Researcher: The target is a predicted transcriptional regulator from Alcaligenaceae, possibly a single domain of it, and the binder is a nanobody.

Target sequence: MTKMVYSIGDLKELIGLSKWTVYDLIKKGEFPRPVQLSTNRVGWRDADVRRWLDERPQTTETLPS

Starting nanobody: EVQLLESGGGLVQPGGSLRLSCAASGFHFDFRAMSWVRQAPGKGPEWVSGITAVSGRTYYADSVKGRFTISRDNSKNTLYLQMNSLRAEDTAVYYCARNGYGIGGGGGYLDYRGQGTLVTVSS

Predicted structure:
């Protein structure tokens, strides 16, 4: 699913982050801030989400079980 | 349910080539950074290569740079590792793995891996 602007529900579906987690990350400066769509609605621009998704993967010498 | 299934391993002579594939399901593959990690017998795991979700930018451990190529086909939910100029020290179980979220979306440590596929490089 690709949109110009994602709702919080779209983010949960597509990237698996809860509303609480998204806003916690925003507070820490670790997720893009939303844009205002209307008085009571915000959304996330596709470009901002995709830029966030494109950060360099961590190197690791541990495997998940 | 997240599933990652590697294939393409086998026995190959030094200097040979193999192509590994990883079929992904249970998540939006095109939204996730992916990695290959290998584990040689009796050793700890070693990160081999990674690829970002959107732009497909690639990264390699120094030990494989110039010999291995990571790629992805988001339309097929498949990750690849082309391994050329193989050496005995490349012998390992190779795991396809998904990066978790860290400071950036693709920057986190691994949160899922497959069962692995064995690559043996031997005369």

Where does the nanobody sit?

Modeller: It covers a helical surface around target L14, I15 and R50 to D54, while its framework meets the target's tail around L63. Numbering is sequential along each chain, not an antibody scheme. All structures and outcomes here are computed, so treat them as plausible estimates rather than measurements. Each candidate is compared with the reference, the best design so far.

Researcher: What does A33Q do? This CDR1 alanine has no stable contact with the target.

Modeller: The modelled interface improves, and the candidate becomes the reference. Q33 hydrogen-bonds to target Q58, and the pose shifts, bringing binder F31 against target Y6. The longer, polar side chain probably spans a gap that alanine cannot.

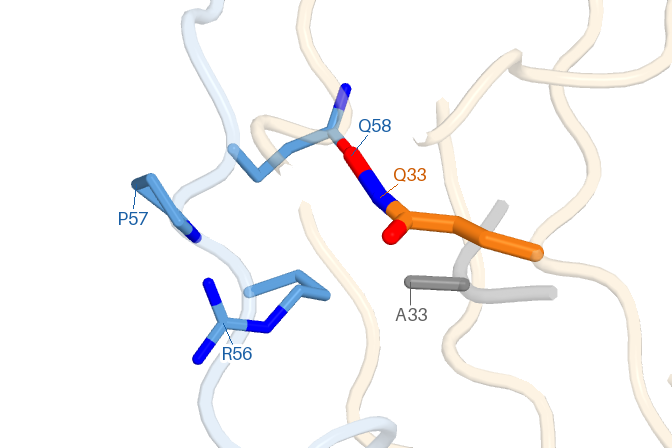
A33Q beside target R56, P57 and Q58, with the old side chain gray, the new one orange and target residues blue. In every panel, a dashed line is a polar contact in that particular model; the text goes by what most predictions agree on, which may be fewer bonds.

Researcher: In CDR3, Y101 lies against target I15, W52, L53 and R56. How does Y101I fare?

Modeller: It scores below the reference and is set aside. Isoleucine keeps only target W52 and R56, suggesting that it fills this largely hydrophobic patch less completely in this pose.

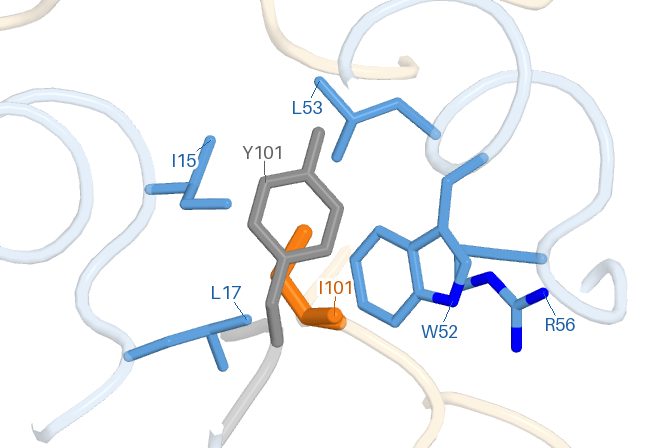
Y101I with target I15, L17, W52, L53 and R56.

Researcher: And H28I? The CDR1 histidine hydrogen-bonds to target E13 and rests against E13 and L14.

Modeller: The calculation disfavors it, so histidine stays. I28 touches only target L14. Its side chain cannot hydrogen-bond to the glutamate, which likely accounts for the loss.

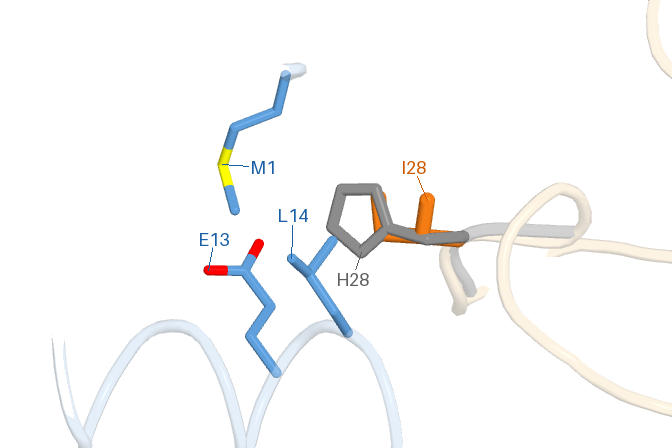
H28I near target M1, E13 and L14.

Researcher: What about G105F in CDR3, where the glycine backbone hydrogen-bonds to target R56?

Modeller: It scores about level with the reference and is not adopted. F105 finds no lasting partner, while binder W47 gains a bond to the backbone of target T59 and binder I103 reaches target L25. Gains and losses may cancel.

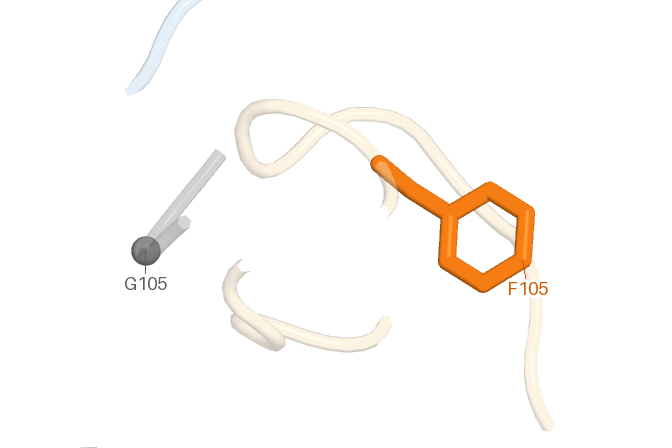
G105F, with the old binder laid onto the new pose and no target residue near enough to draw.

Researcher: Take S55Y/Y101I/G102N. In CDR2, S55 bonds to target D54 through both backbone and side chain. Binder Y101 covers its hydrophobic patch, and G102 just grazes target L17 and T21.

Modeller: This candidate is predicted to bind better, and all three substitutions enter the reference. Y55 lies against target R51 and D54, keeping the backbone bond. I101 now reaches target I15, W52, L53 and R56, and N102 meets target P57. Binder D30 gains a salt bridge and a backbone bond to target R50, while binder H28 lets go of target E13. Since Y101I alone is disfavored, context seems to matter, but this comparison cannot divide the credit.

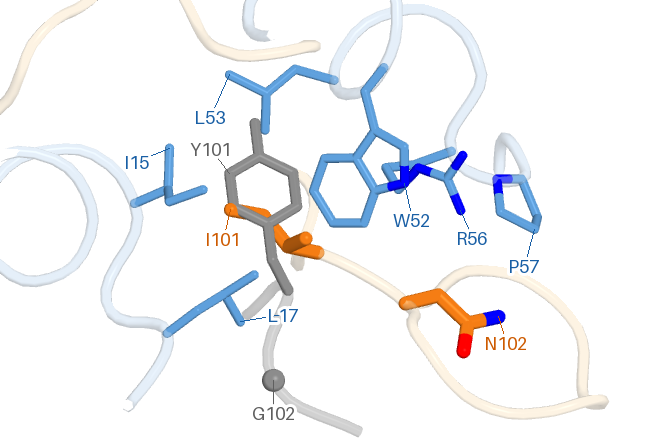
Y101I and G102N with target I15, L17, W52, L53, R56 and P57.

Researcher: Binder Q33 now hydrogen-bonds to the backbone of target L53, D54 and R56. What happens on reverting it with Q33A?

Modeller: The modelled interface deteriorates, so Q33 remains. Alanine only brushes target Q58. That supports the idea that the glutamine amide anchors CDR1 where the target's helix ends and backbone groups are available.

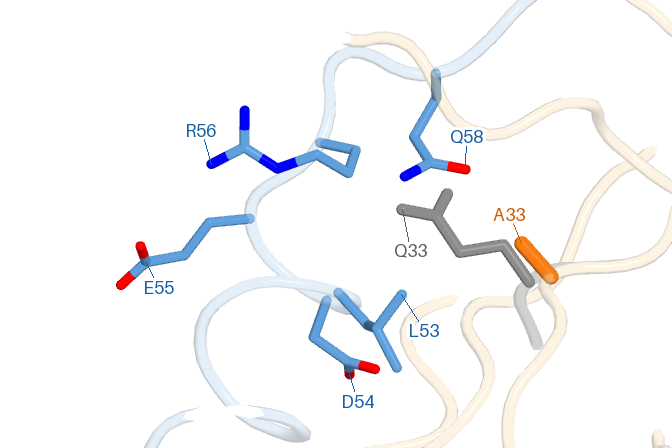
Q33A beside target L53, D54, E55, R56 and Q58.

Researcher: How about S35Q/A53N/I101Y? Binder S35 hardly reaches target Q58 and T59, A53 makes a backbone bond to target D54, and I101 sits on the patch around target W52.

Modeller: It scores below the reference, and none of it is kept. Q35 bonds to target Q58 and the T59 backbone, N53 leans on target L53, and Y101 adds a bond to the backbone of target I15. However, binder D30 loses its backbone bond to target R50, and binder Y55 leaves target R51. The added bulk may unsettle existing contacts, though no single substitution can be blamed.

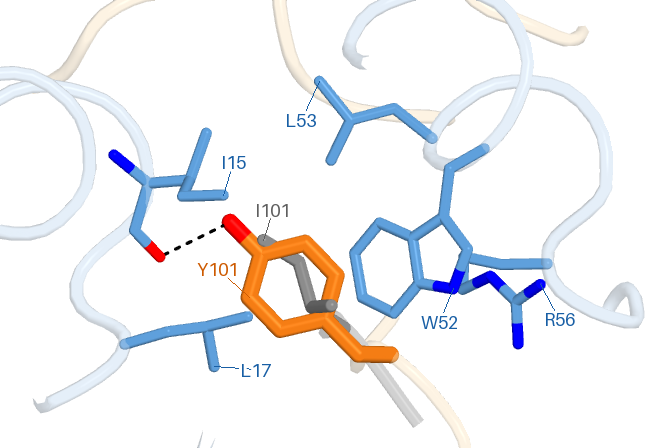
I101Y with target I15, L17, W52, L53 and R56.

Researcher: Binder H28 currently bonds to the backbone of target M1 and touches L14. What does H28L do?

Modeller: Predicted binding is essentially unchanged, and the reference keeps histidine. Leucine retains the contact with target L14. Unlike H28I earlier, this substitution has no bond to target E13 to break, which may explain the difference.

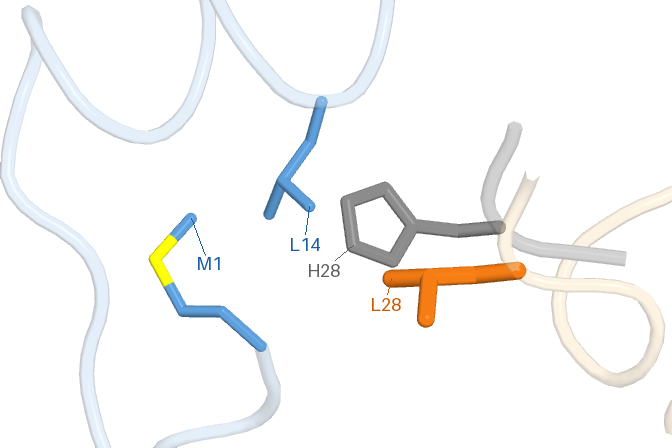
H28L near target M1 and L14.

Researcher: And I101E, replacing the isoleucine that contacts target I15, W52, L53 and R56?

Modeller: It is predicted to bind far worse and is dropped. No reliable pose emerges, so there are no new contacts to describe. Burying a carboxylate among hydrophobic side chains is probably too costly, even with target R56 nearby.

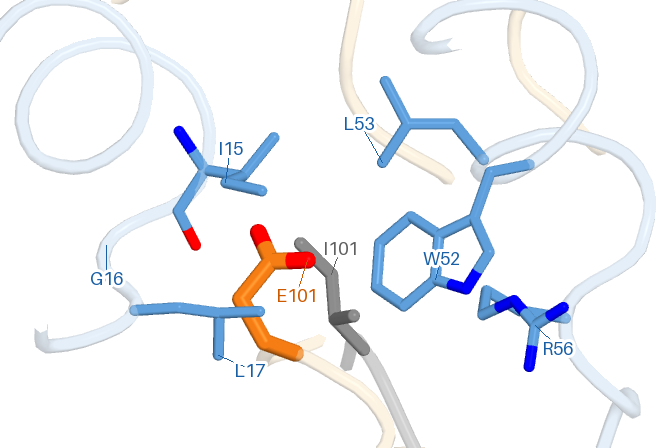
I101E with target I15, G16, L17, W52, L53 and R56.

Researcher: Q33A/Y55S/I101Y restores three starting residues. At present Q33 bonds to the target backbone, Y55 lies on target R51 and D54, and I101 occupies the hydrophobic patch. What follows?

Modeller: The calculation strongly disfavors it, and the reference stands. The pose shifts, with A33 just skimming target P57, S55 bonding to target D54, and Y101 contacting target I15, L17 and W52. Binder D30 and F31 both lose their hold on target R50. Together, the replaced residues seem to support the pose that sets CDR1 against that arginine.

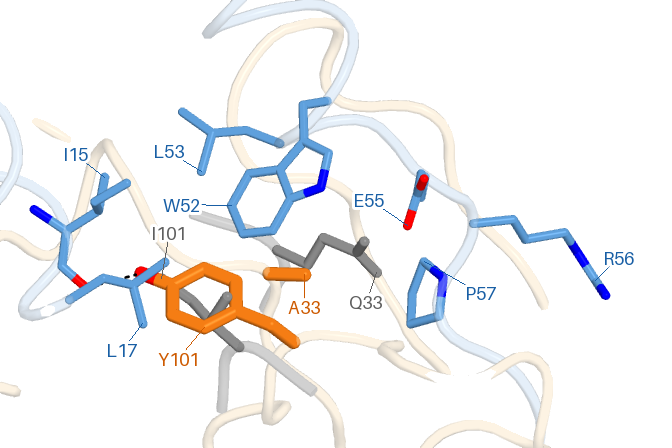
I101Y and Q33A among target I15, L17, W52, L53, E55, R56 and P57.

Researcher: What about D30K? The binder's aspartate has a salt bridge and a backbone bond to target R50.

Modeller: The candidate scores far below the reference, so D30 stays. The complex cannot be placed with confidence. Lysine presumably turns attraction to the arginine into repulsion between positive charges.

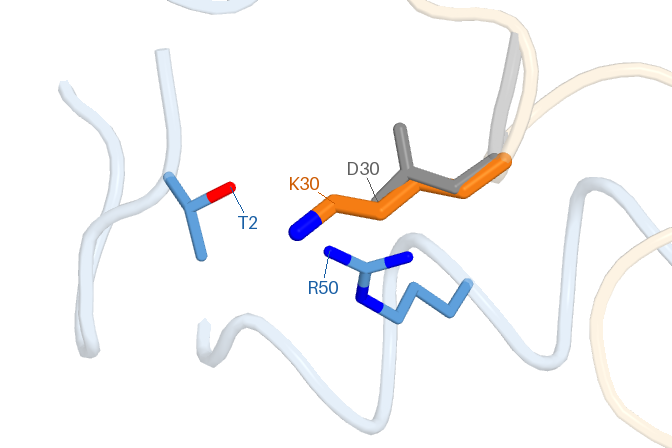
D30K laid onto the earlier design's pose, near target T2 and R50.

Researcher: And Y55S alone, replacing the tyrosine that rests on target R51 and D54?

Modeller: It is predicted to bind worse, and tyrosine is retained. Serine bonds to target D54 through side chain and backbone but misses R51, and binder D30, Q33 and T52 each lose a contact. This isolates a contribution from Y55, whose broad ring probably seats the binder on the helix better than a small hydroxyl group does.

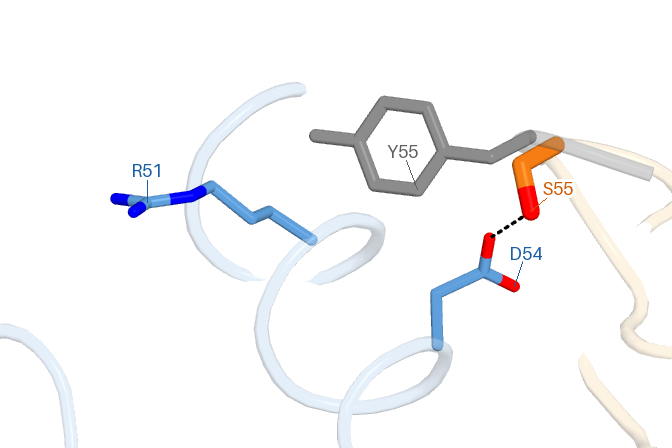
Y55S beside target R51 and D54.

Researcher: Consider I51S/N99V/G108V. In CDR2, I51 scarcely meets target Q58. In CDR3, N99 hydrogen-bonds to that glutamine, and the G108 backbone bonds to target T59.

Modeller: The combination is disfavored by the calculation and left behind. S51 makes a backbone bond to target Q58, V99 only grazes target P57 and Q58, and V108 lies along target P57 to T59. Binder V37 and L110 lose contacts with the tail. Trading the CDR3 hydrogen bonds for nonpolar bulk may suit this polar stretch poorly, though the effects are not separated.

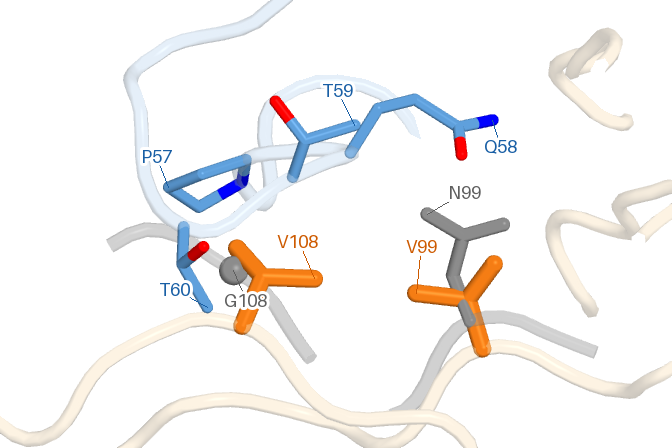
G108V and N99V along target P57, Q58, T59 and T60.

Researcher: In CDR2, V54 touches target R50 and D54, with a backbone bond to the latter. How does V54T compare?

Modeller: It scores above the reference and replaces it. T54 keeps the contact with target R50 and the backbone bond, and binder H28 regains its bond to target E13. Threonine has valine's shape with more polarity, which may suit these charged neighbors, but its own contacts do not explain the gain.

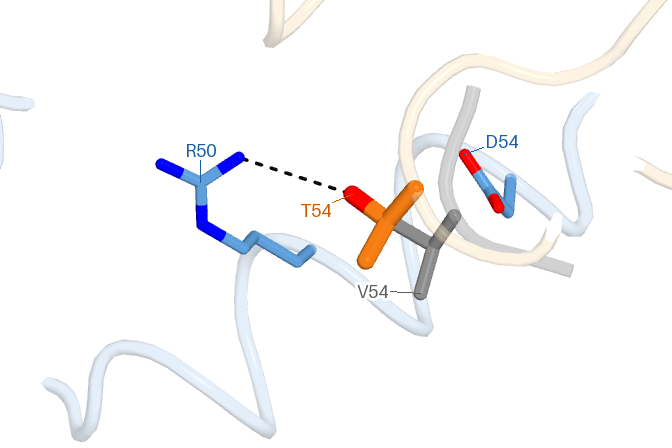
V54T beside target R50 and D54.

Researcher: Next door, binder A53 also bonds through its backbone to target D54. What does A53L do?

Modeller: The modelled interface deteriorates, so alanine stays. The leucine keeps that bond and presses on target R50, L53 and D54, but binder T52 and T54 lose their hydrogen bonds to target D54. A larger side chain probably pushes its neighbors out of position.

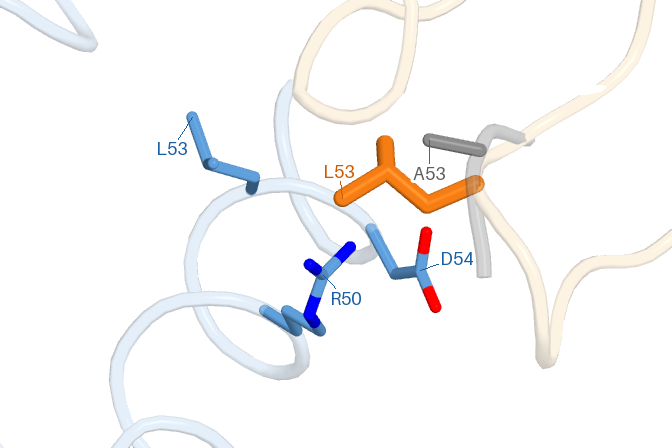
A53L with target R50, L53 and D54.

Researcher: What about F31L/G106A/Y109L? In CDR1, F31 contacts target Y6, L14, R50 and L53. In CDR3, G106 lightly touches target P57, as Y109 does target T59.

Modeller: This candidate is predicted to bind worse and is not taken forward. L31 misses target Y6, A106 has no consistent partner, and L109 reaches target E61 and L63. Binder H28 also loses its bonds to target M1 and E13. Removing the aromatic ring may loosen CDR1, but the other substitutions could contribute too.

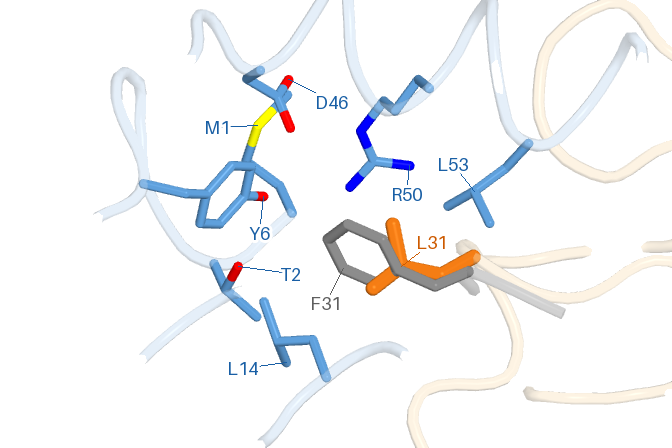
F31L among target M1, T2, Y6, L14, D46, R50 and L53.

Researcher: Which design is best overall?

Modeller: The one carrying A33Q/V54T/S55Y/Y101I/G102N. It scores far above the starting nanobody, and its interface is predicted with confidence.

Final sequence: EVQLLESGGGLVQPGGSLRLSCAASGFHFDFRQMSWVRQAPGKGPEWVSGITATYGRTYYADSVKGRFTISRDNSKNTLYLQMNSLRAEDTAVYYCARNGINIGGGGGYLDYRGQGTLVTVSS

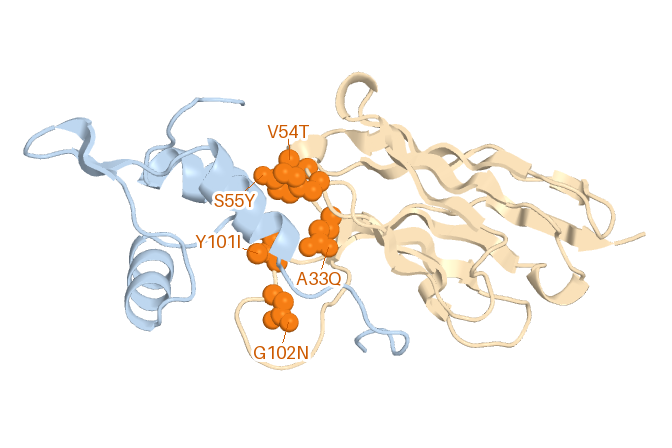
The whole final complex, with the target pale blue, the binder pale orange and side chains that differ from the start as orange spheres.

Researcher: So what does this target want from a binder?

Modeller: In CDR1, the predictions favor an acidic D30 facing target R50 and a glutamine at 33 that can hydrogen-bond to the end of the helix. H28 seems useful when it reaches target E13, and F31 covers the surface around target L14, though it is never changed alone.

In CDR2, they favor a ring of hydrogen bonds around target D54, with a small residue at 53, threonine at 54 and tyrosine at 55. In CDR3, they favor a hydrophobic residue at 101 against target I15, W52 and L53, with the choice of isoleucine or tyrosine apparently depending on its surroundings. Binder N99 bonds to target Q58, while framework V37, P45 and W47 hold the tail.

The predictions argue against a positive charge at binder position 30, a negative charge at 101, and added bulk that gains contacts at the expense of existing hydrogen bonds.